The target is a DNA-binding domain-containing protein from Cyanophyceae, possibly a single domain of it: MIPSEIADTLAELFGTETVGALAPGSWQVETANFRLLVMLSDDESWLRVLLPIMPASEAQPFLEQFLEANFDDTQQVRYALQQGVVWGVFQHSSGSLTAEDLRDAIARLISLHQNGLNNVFNRLIERRIRQIIQAAKQQGQSLEATMQNLDRFYAEGLMGEINQTTQAREEILAVWRYQLERLWTEIGDQ

The starting design is a 64-residue minibinder: SDSSSDSELKRRVKELFEIAFAYVKIIMKRSSSSGDNPDKDNEEDEDNLLIILFIKIFLPILPQ

Modelled complex:
């Protein structure tokens, strides 16, 4: 793709008024939800598309899951850390890039921004729930004894950042019971 | 009977909820950045949204 084709593709996707030309071979898309940076290399041989996902400091609990997602989920794009930010990144030879491939890559980057954190978080939480069950079983606890301990931790204010009604407490404990009943037999005793 | 085993389970549960709250706060920041009157509605709506999003986070991680 040449610069005019890139500009036309961005204008088609986002509207001419949303696309800012920053310099020759460089564009910015600013929306209410995300920012997109598109740049050619100095010799125009490579295209880079960047989308800021989140601050790296906030990503700290999830960094391993972001790396795992690069193997399983991100296809032609990837997560990367640079200068205190988690970015979605696409890089491609400009000469062999088609407008369809650019559109697909941009759609993937927007999906990482919208849904990728949810997916990363869900993987981390699933792993942590499994580790909790494994720890309880290694200590010789039954499922019901573990539920009693979870109920006691809740009553002791372990989750003090949530203002809790009786309704919310019951819903959280019901989810814990579901997780324990689902996973208890799948996780081996030590 | 051994308090060290109770402390380990409690620590893991606490860490899980801290991670969940960190995530909910990120989601709430993204929602409020598109809002119109953030000053009045954020304080009480934030607490309610935290509870609702926390419950929804636990429910959506259930496998299909």
């Amino acid at each position: 793709m040449i610069p005019s084709e890139i500009a036309d593709t961005l204008a088609e996707l986002f509207g001419t008024e949303t696309v800012g030309a920053l310099a020759p071979g460089s564009w910015q898309v600013e929306t209410a939800n995300f920012r997109l940076l598109v740049m050619l290399s100095d010799d125009e041989s490579w295209l880079r598309v960047l989308l800021p996902i989140m601050p790296a400091s906030e990503a700290q609990p999830f960094l391993e899951q972001f790396l795992e997602a690069n193997f399983d989920d991100t296809q032609q794009v990837r997560y990367a850390l640079q200068q205190g930010v988690v970015w979605g990144v696409f890089q491609h030879s400009s000469g062999s890039l088609t407008a369809e491939d650019l559109r697909d890559a941009i759609a993937r980057l927007i999906s990482l921004h919208q849904n990728g954190l949810n997916n990363v978080f869900n993987r981390l939480i699933e792993r942590r729930i499994r580790q909790i069950i494994q720890a309880a079983k290694q200590q010789g606890q039954s499922l019901e004894a573990t539920m009693q301990n979870l109920d006691r931790f809740y009553a002791e204010g372990l989750m003090g950042e949530i203002n809790q009604t009786t309704q919310a407490r019951e819903e959280i404990l019901a989810v814990w019971r579901y997780q324990l009943e689902r996973l208890w037999t799948e996780i081996g005793d030590q | 009977s051994d308090s060290s085993s109770d402390s380990e389970l409690k620590r893991r549960v606490k860490e899980l909820f801290e991670i969940a709250f960190a995530y909910v706060k990120i989601i709430m920041k993204r929602s409020s950045s598109s809002g119109d009157n953030p000053d009045k509605d954020n304080e009480e709506d934030e607490d309610n949204l935290l509870i609702i999003l926390f419950i929804k986070i636990f429910l959506p991680i259930l496998p299909q």

The site is mostly helical. The binder's first helix lies along target F121, I125, I132, F153 and L158, and its second meets target I162, I172 and V175. Charged target residues, including E58 and R128, accompany this hydrophobic surface.

Every structure and binding outcome here is predicted, with no experiment behind it. Each mutant is made from, and compared with, the working design, the best so far.

## Mutant 1

The binder is changed by L9Y+E15Q+I27H+L62V. L9 rests on target I132 and F153, and E15 pairs with target R128; the others lack steady contacts. Predicted binding is impaired, so the starting design stays. No reliable pose emerges, but crowding at position 9 or losing the salt bridge could contribute.

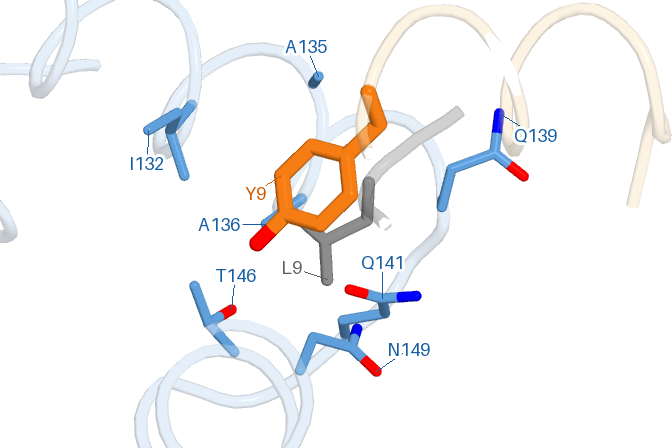
L9Y near target I132 and A136, with the old side chain gray, the new one orange and target residues blue. Each close-up shows one of several predicted models, with close polar atoms joined by dashes; a bond that most other predictions lack is treated as absent in the text.

## Mutant 2

In F17M+N48K+F58M, F17 starts against target M159 and W176, F58 against V175, and N48 has no steady partner. This variant gains predicted affinity and becomes the working design. M17 keeps both neighbors, while M58 adds target I125 and a backbone hydrogen bond to Q179. Flexible methionine may fit more easily than a rigid ring, though no edit is isolated.

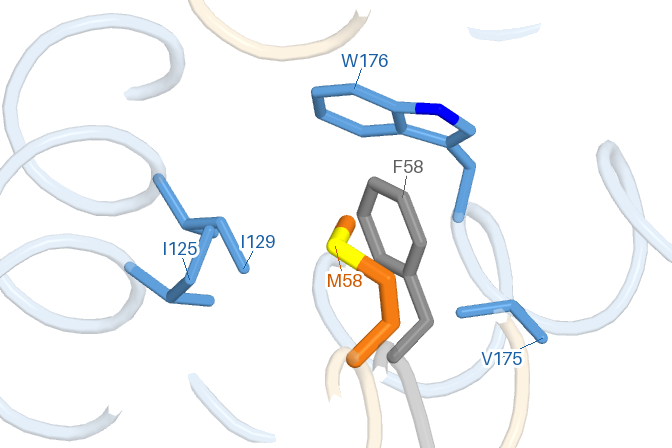
F58M among target I125, I129, V175 and W176.

## Mutant 3

R12, I26, F54 and I55 touch target I132, E58, I172 and E171/V175, respectively. If we introduce R12Y+I26P+F54Y+I55Y, we see looser predicted binding. The pose is uncertain; proline may disturb the first helix, and the tyrosines may fit poorly.

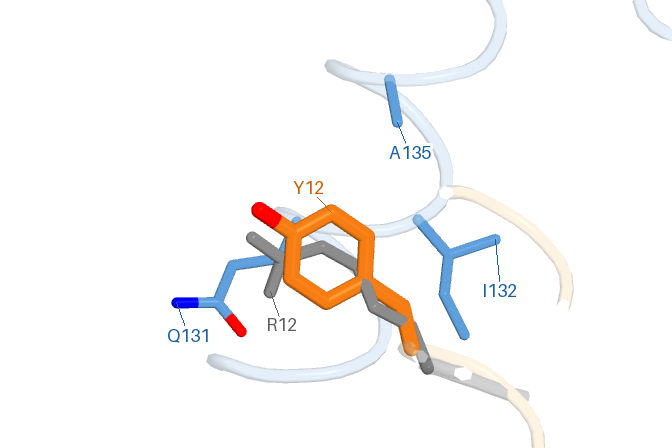
R12Y beside target Q131, I132 and A135.

## Mutant 4

Next comes L16E+Y23N+L50Q. L16 sits among target I125, R128, I132 and W176. Y23 meets target F62, L117 and F121 and hydrogen-bonds to N118, while L50 touches target I162. What follows is a large computed impairment, with no dependable pose. Burying polar groups among hydrophobic neighbors is probably costly, since they must shed water.

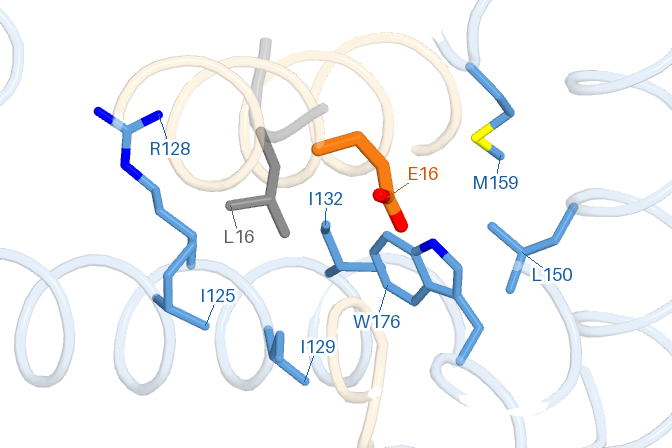
L16E laid onto the earlier design's pose, near target I125, I132 and W176.

## Mutant 5

Y23K+R30A+I51Y+I57V replaces Y23, with its bond to target N118, and R30, which grazes target M54. I51 lies against target I162 and A168, and I57 against F121. The variant loses much of its predicted affinity and cannot be placed reliably. The shorter V57 might cover target F121 less well, but any of the edits could contribute.

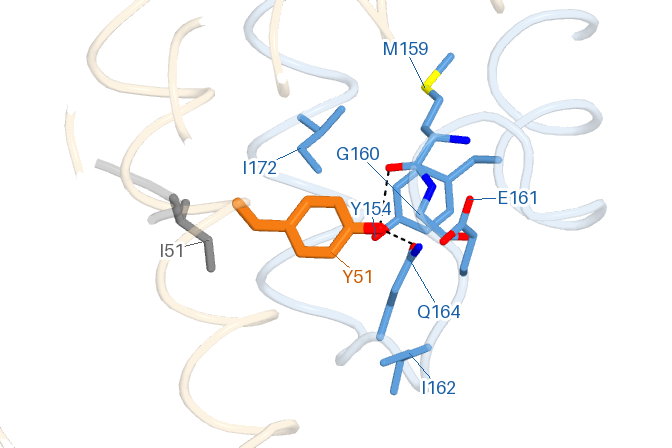
I51Y near target M159, I162 and I172.

## Mutant 6

K14 touches target L158, L16 sits by I125 and W176, and Y23 bonds to N118. With K14L+L16N+Y23F, we expect far looser binding. No trustworthy pose results. Phenylalanine lacks tyrosine's hydrogen-bonding hydroxyl, and, as in mutant 4, a polar residue at 16 probably suits its surroundings poorly.

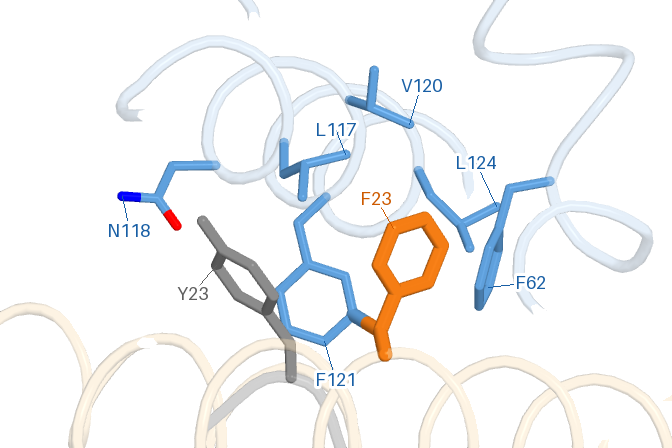
Y23F beside target F62, L117, N118 and F121.

## Mutant 7

The binder receives S5K+R12L+Y23K+I51Y, at positions touching target Q139, I132, N118 and I162, respectively. Modelled binding is enhanced, and all four edits carry forward.

K5 makes a backbone hydrogen bond to target Q139, L12 gives target I132 a nonpolar partner, and K23 retains the bond to target N118. Y51 lies against target A168 and I172 and hydrogen-bonds to E171, which may help anchor the second helix. Y23K and I51Y also appear in mutant 5, so a losing combination does not condemn each member.

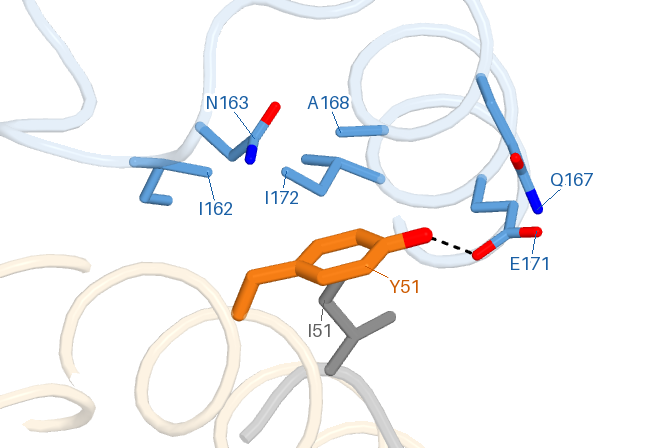
I51Y beside target A168, E171 and I172.

## Mutant 8

E15 now only brushes target R128, I26 meets target E58 and L117, and I57 rests on target F121. The E15Q+I26K+I57F variant loses predicted affinity sharply. Its placement is unresolved, but a charge beside target L117 or a ring crowding F121 are plausible causes.

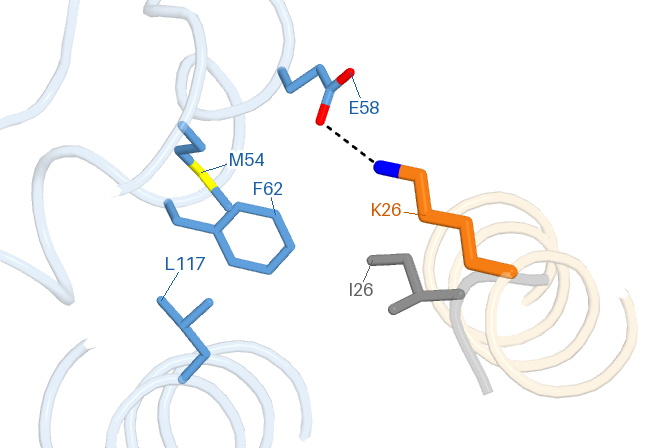
I26K near target M54, E58, F62 and L117.

## Mutant 9

L9 leans on target F153, while R30 skims target M54 and L117, and P60 skims N122. If we introduce L9A+R30E+P60G, computed binding is far looser. A9 still reaches target F153, E30 has no steady partner, and contacts elsewhere are both gained and lost. Alanine probably buries less surface, and glycine may slacken the binder's tail.

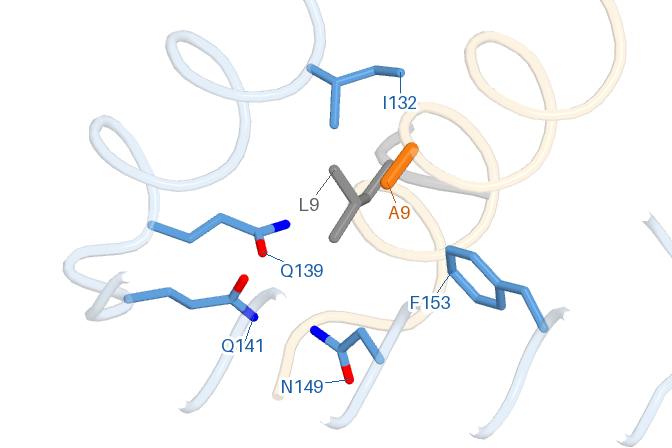
L9A near target I132 and F153.

## Mutant 10

The edits are D2P+E8P+K10Y+A20F. K10 touches target F153 and L158 and pairs with E156, but lies near the like-charged target R152. A20 grazes target F121, E8 grazes A135 and Q139, and D2 has no steady contact. What follows is a predicted enhancement, giving a new working design.

F20 covers target F121 and I125, and Y10 keeps the hydrophobic contacts without the charge. Binder S4 gains a hydrogen bond to target E156, although K5 and D6 lose interactions. Filling space at 20 and easing repulsion at 10 may both help.

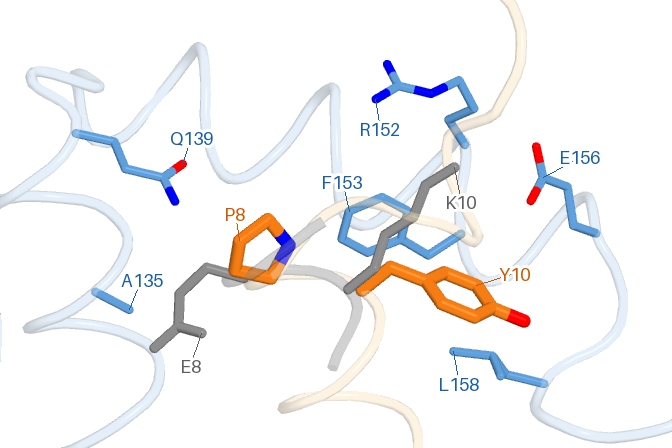
K10Y and E8P with target Q139, R152, F153, E156 and L158.

## Mutant 11

L12 touches target I132, F20 covers F121 and I125, and R30 skims the patch around target M54. F54 nestles among target M159, I172, V175 and W176. The L12Y+F20W+R30M+F54W variant suffers a large loss of predicted affinity, with no convincing pose. Tryptophan may be too bulky where phenylalanine already fits.

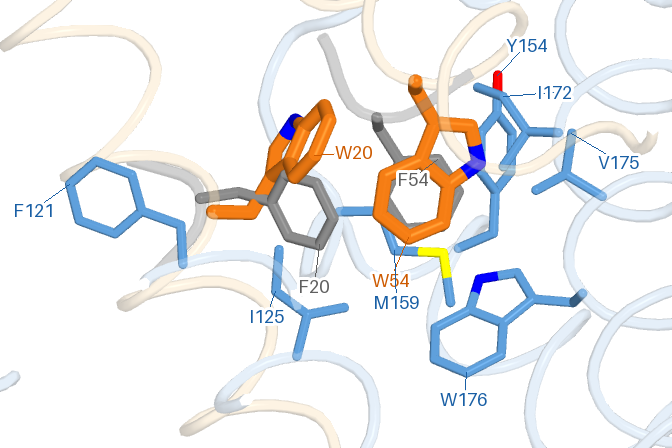
F54W and F20W with target F121, I125, I172 and W176.

## Mutant 12

S4 bonds to target E156, and I19 contacts target F62, F121, L124, I125 and R128. L50 rests on target M159, which D47 grazes. If we introduce S4G+I19L+D47A+L50V, predicted binding holds about steady, and the working design stays. G4 loses its contacts, L19 keeps target L124, I125 and R128, and V50 keeps M159. New contacts from binder K5, F21 and L53 may compensate.

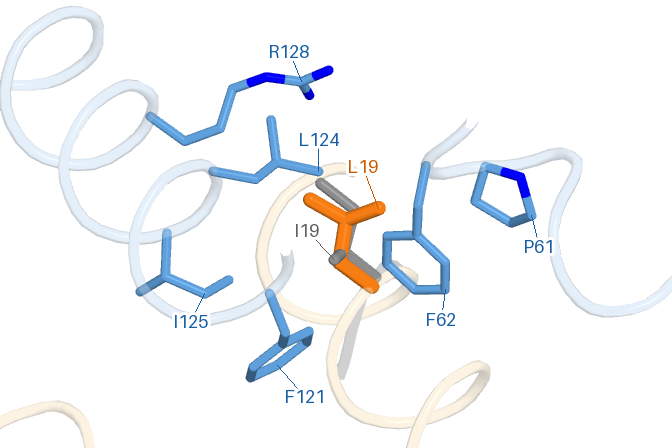
I19L among target F62, F121, L124, I125 and R128.

## Mutant 13

The binder is changed by R30A+K40L+K48N+L50V. Of these residues, only L50 has a firm contact, with target M159. Computed binding is impaired. V50 shifts to target I162, and binder F20 loses its hold on target F121 and I125. That loss may matter, though the contacts do not reveal which edit causes it.

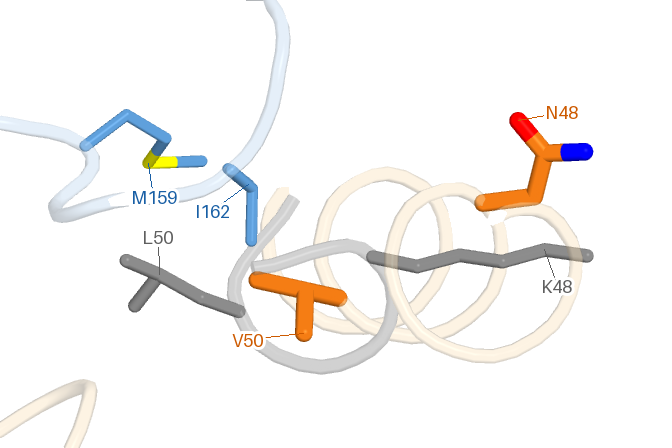
L50V and K48N near target M159 and I162.

## Mutant 14

M17 contacts target Y154, L158 and M159, and A22 brushes P61. F20 and F54 occupy the hydrophobic patches around target F121 and I172. The M17F+F20Y+A22V+F54Y variant loses predicted affinity heavily, leaving its pose in doubt. The added hydroxyls may be buried without partners, and the ring at 17 may fit less easily.

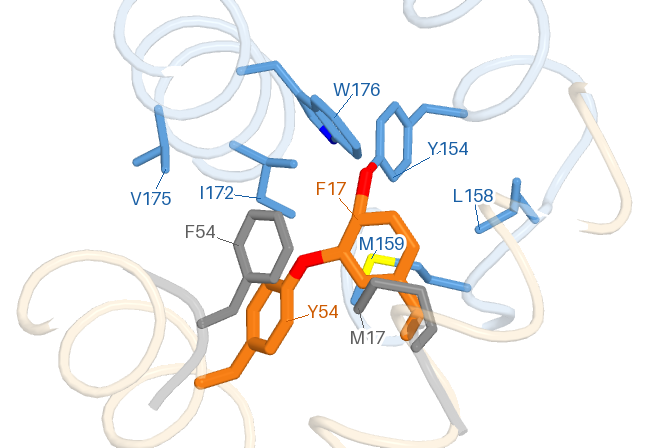
M17F and F54Y with target Y154, M159, I172 and W176.

## Mutant 15

L16 meets target I125, I132 and W176, L50 meets M159, and L59 meets V175 and Y178; S1 has no steady partner. With S1R+L16R+L50R+L59R, we see far looser predicted binding and no settled pose. Arginine brings charge to hydrophobic surfaces, and position 16 is again a suspect.

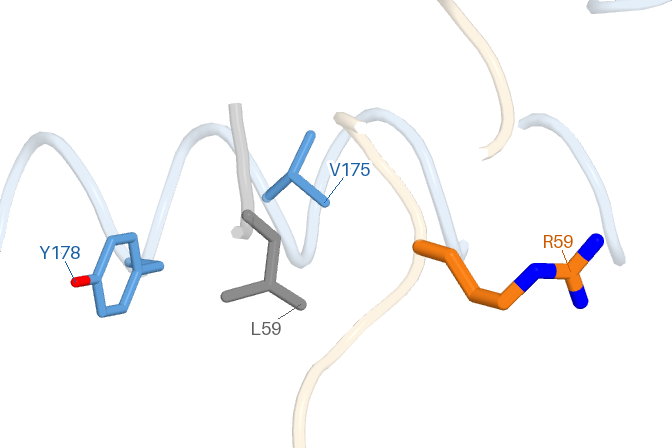
L59R laid onto the earlier design's pose, beside target V175 and Y178.

## Mutant 16

The binder's tail is changed by L59S+I61L+L62P. L59 lies against target V175 and Y178, while the others lack steady contacts. What follows is enhanced predicted binding, and the edits are kept. S59 only grazes those residues, but binder P60 now settles against target Y178. The tail may adopt a more favorable shape, though contacts alone hardly explain the gain.

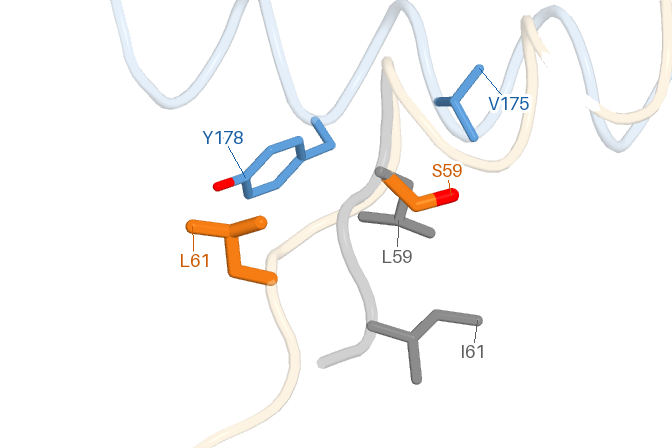
L59S and I61L near target V175 and Y178.

## The resulting design

Mutant 16 is the best overall, predicted to bind far better than the start, with a confidently modelled interface. It combines the edits of mutants 2, 7, 10 and 16: SPSSKDSPLYRLVKELMEIFFAKVKIIMKRSSSSGDNPDKDNEEDEDKLLYILFIKIMSPLPPQ

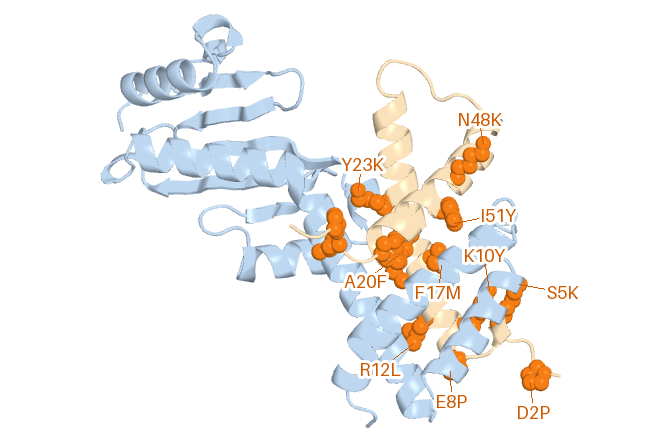
The final complex, with the target pale blue, the binder pale orange and side chains that differ from the start as orange spheres.

## What this target wants

The predictions favor a hydrophobic stripe on the binder's first helix: L9, Y10, L12 and V13 around target I132 and F153, L16 against W176, M17 against M159, and I19 and F20 over F121 and I125. On the second helix, they favor aromatic F54 and flexible M58 near target V175 and W176, with I57 against F121. Polar groups suit places with partners: binder E15, K23, K29 and Y51 pair with target R128, N118, E58 and E171, respectively.

Because the edits come in groups, these preferences are inferences. The predictions argue against polar or charged residues at 16, rings larger or more polar than phenylalanine at 20 and 54, tyrosine at 12, and the replacements tried for L9, I26 and I57. They favor closely fitted nonpolar side chains in the center, with hydrogen bonds and charges around the edge.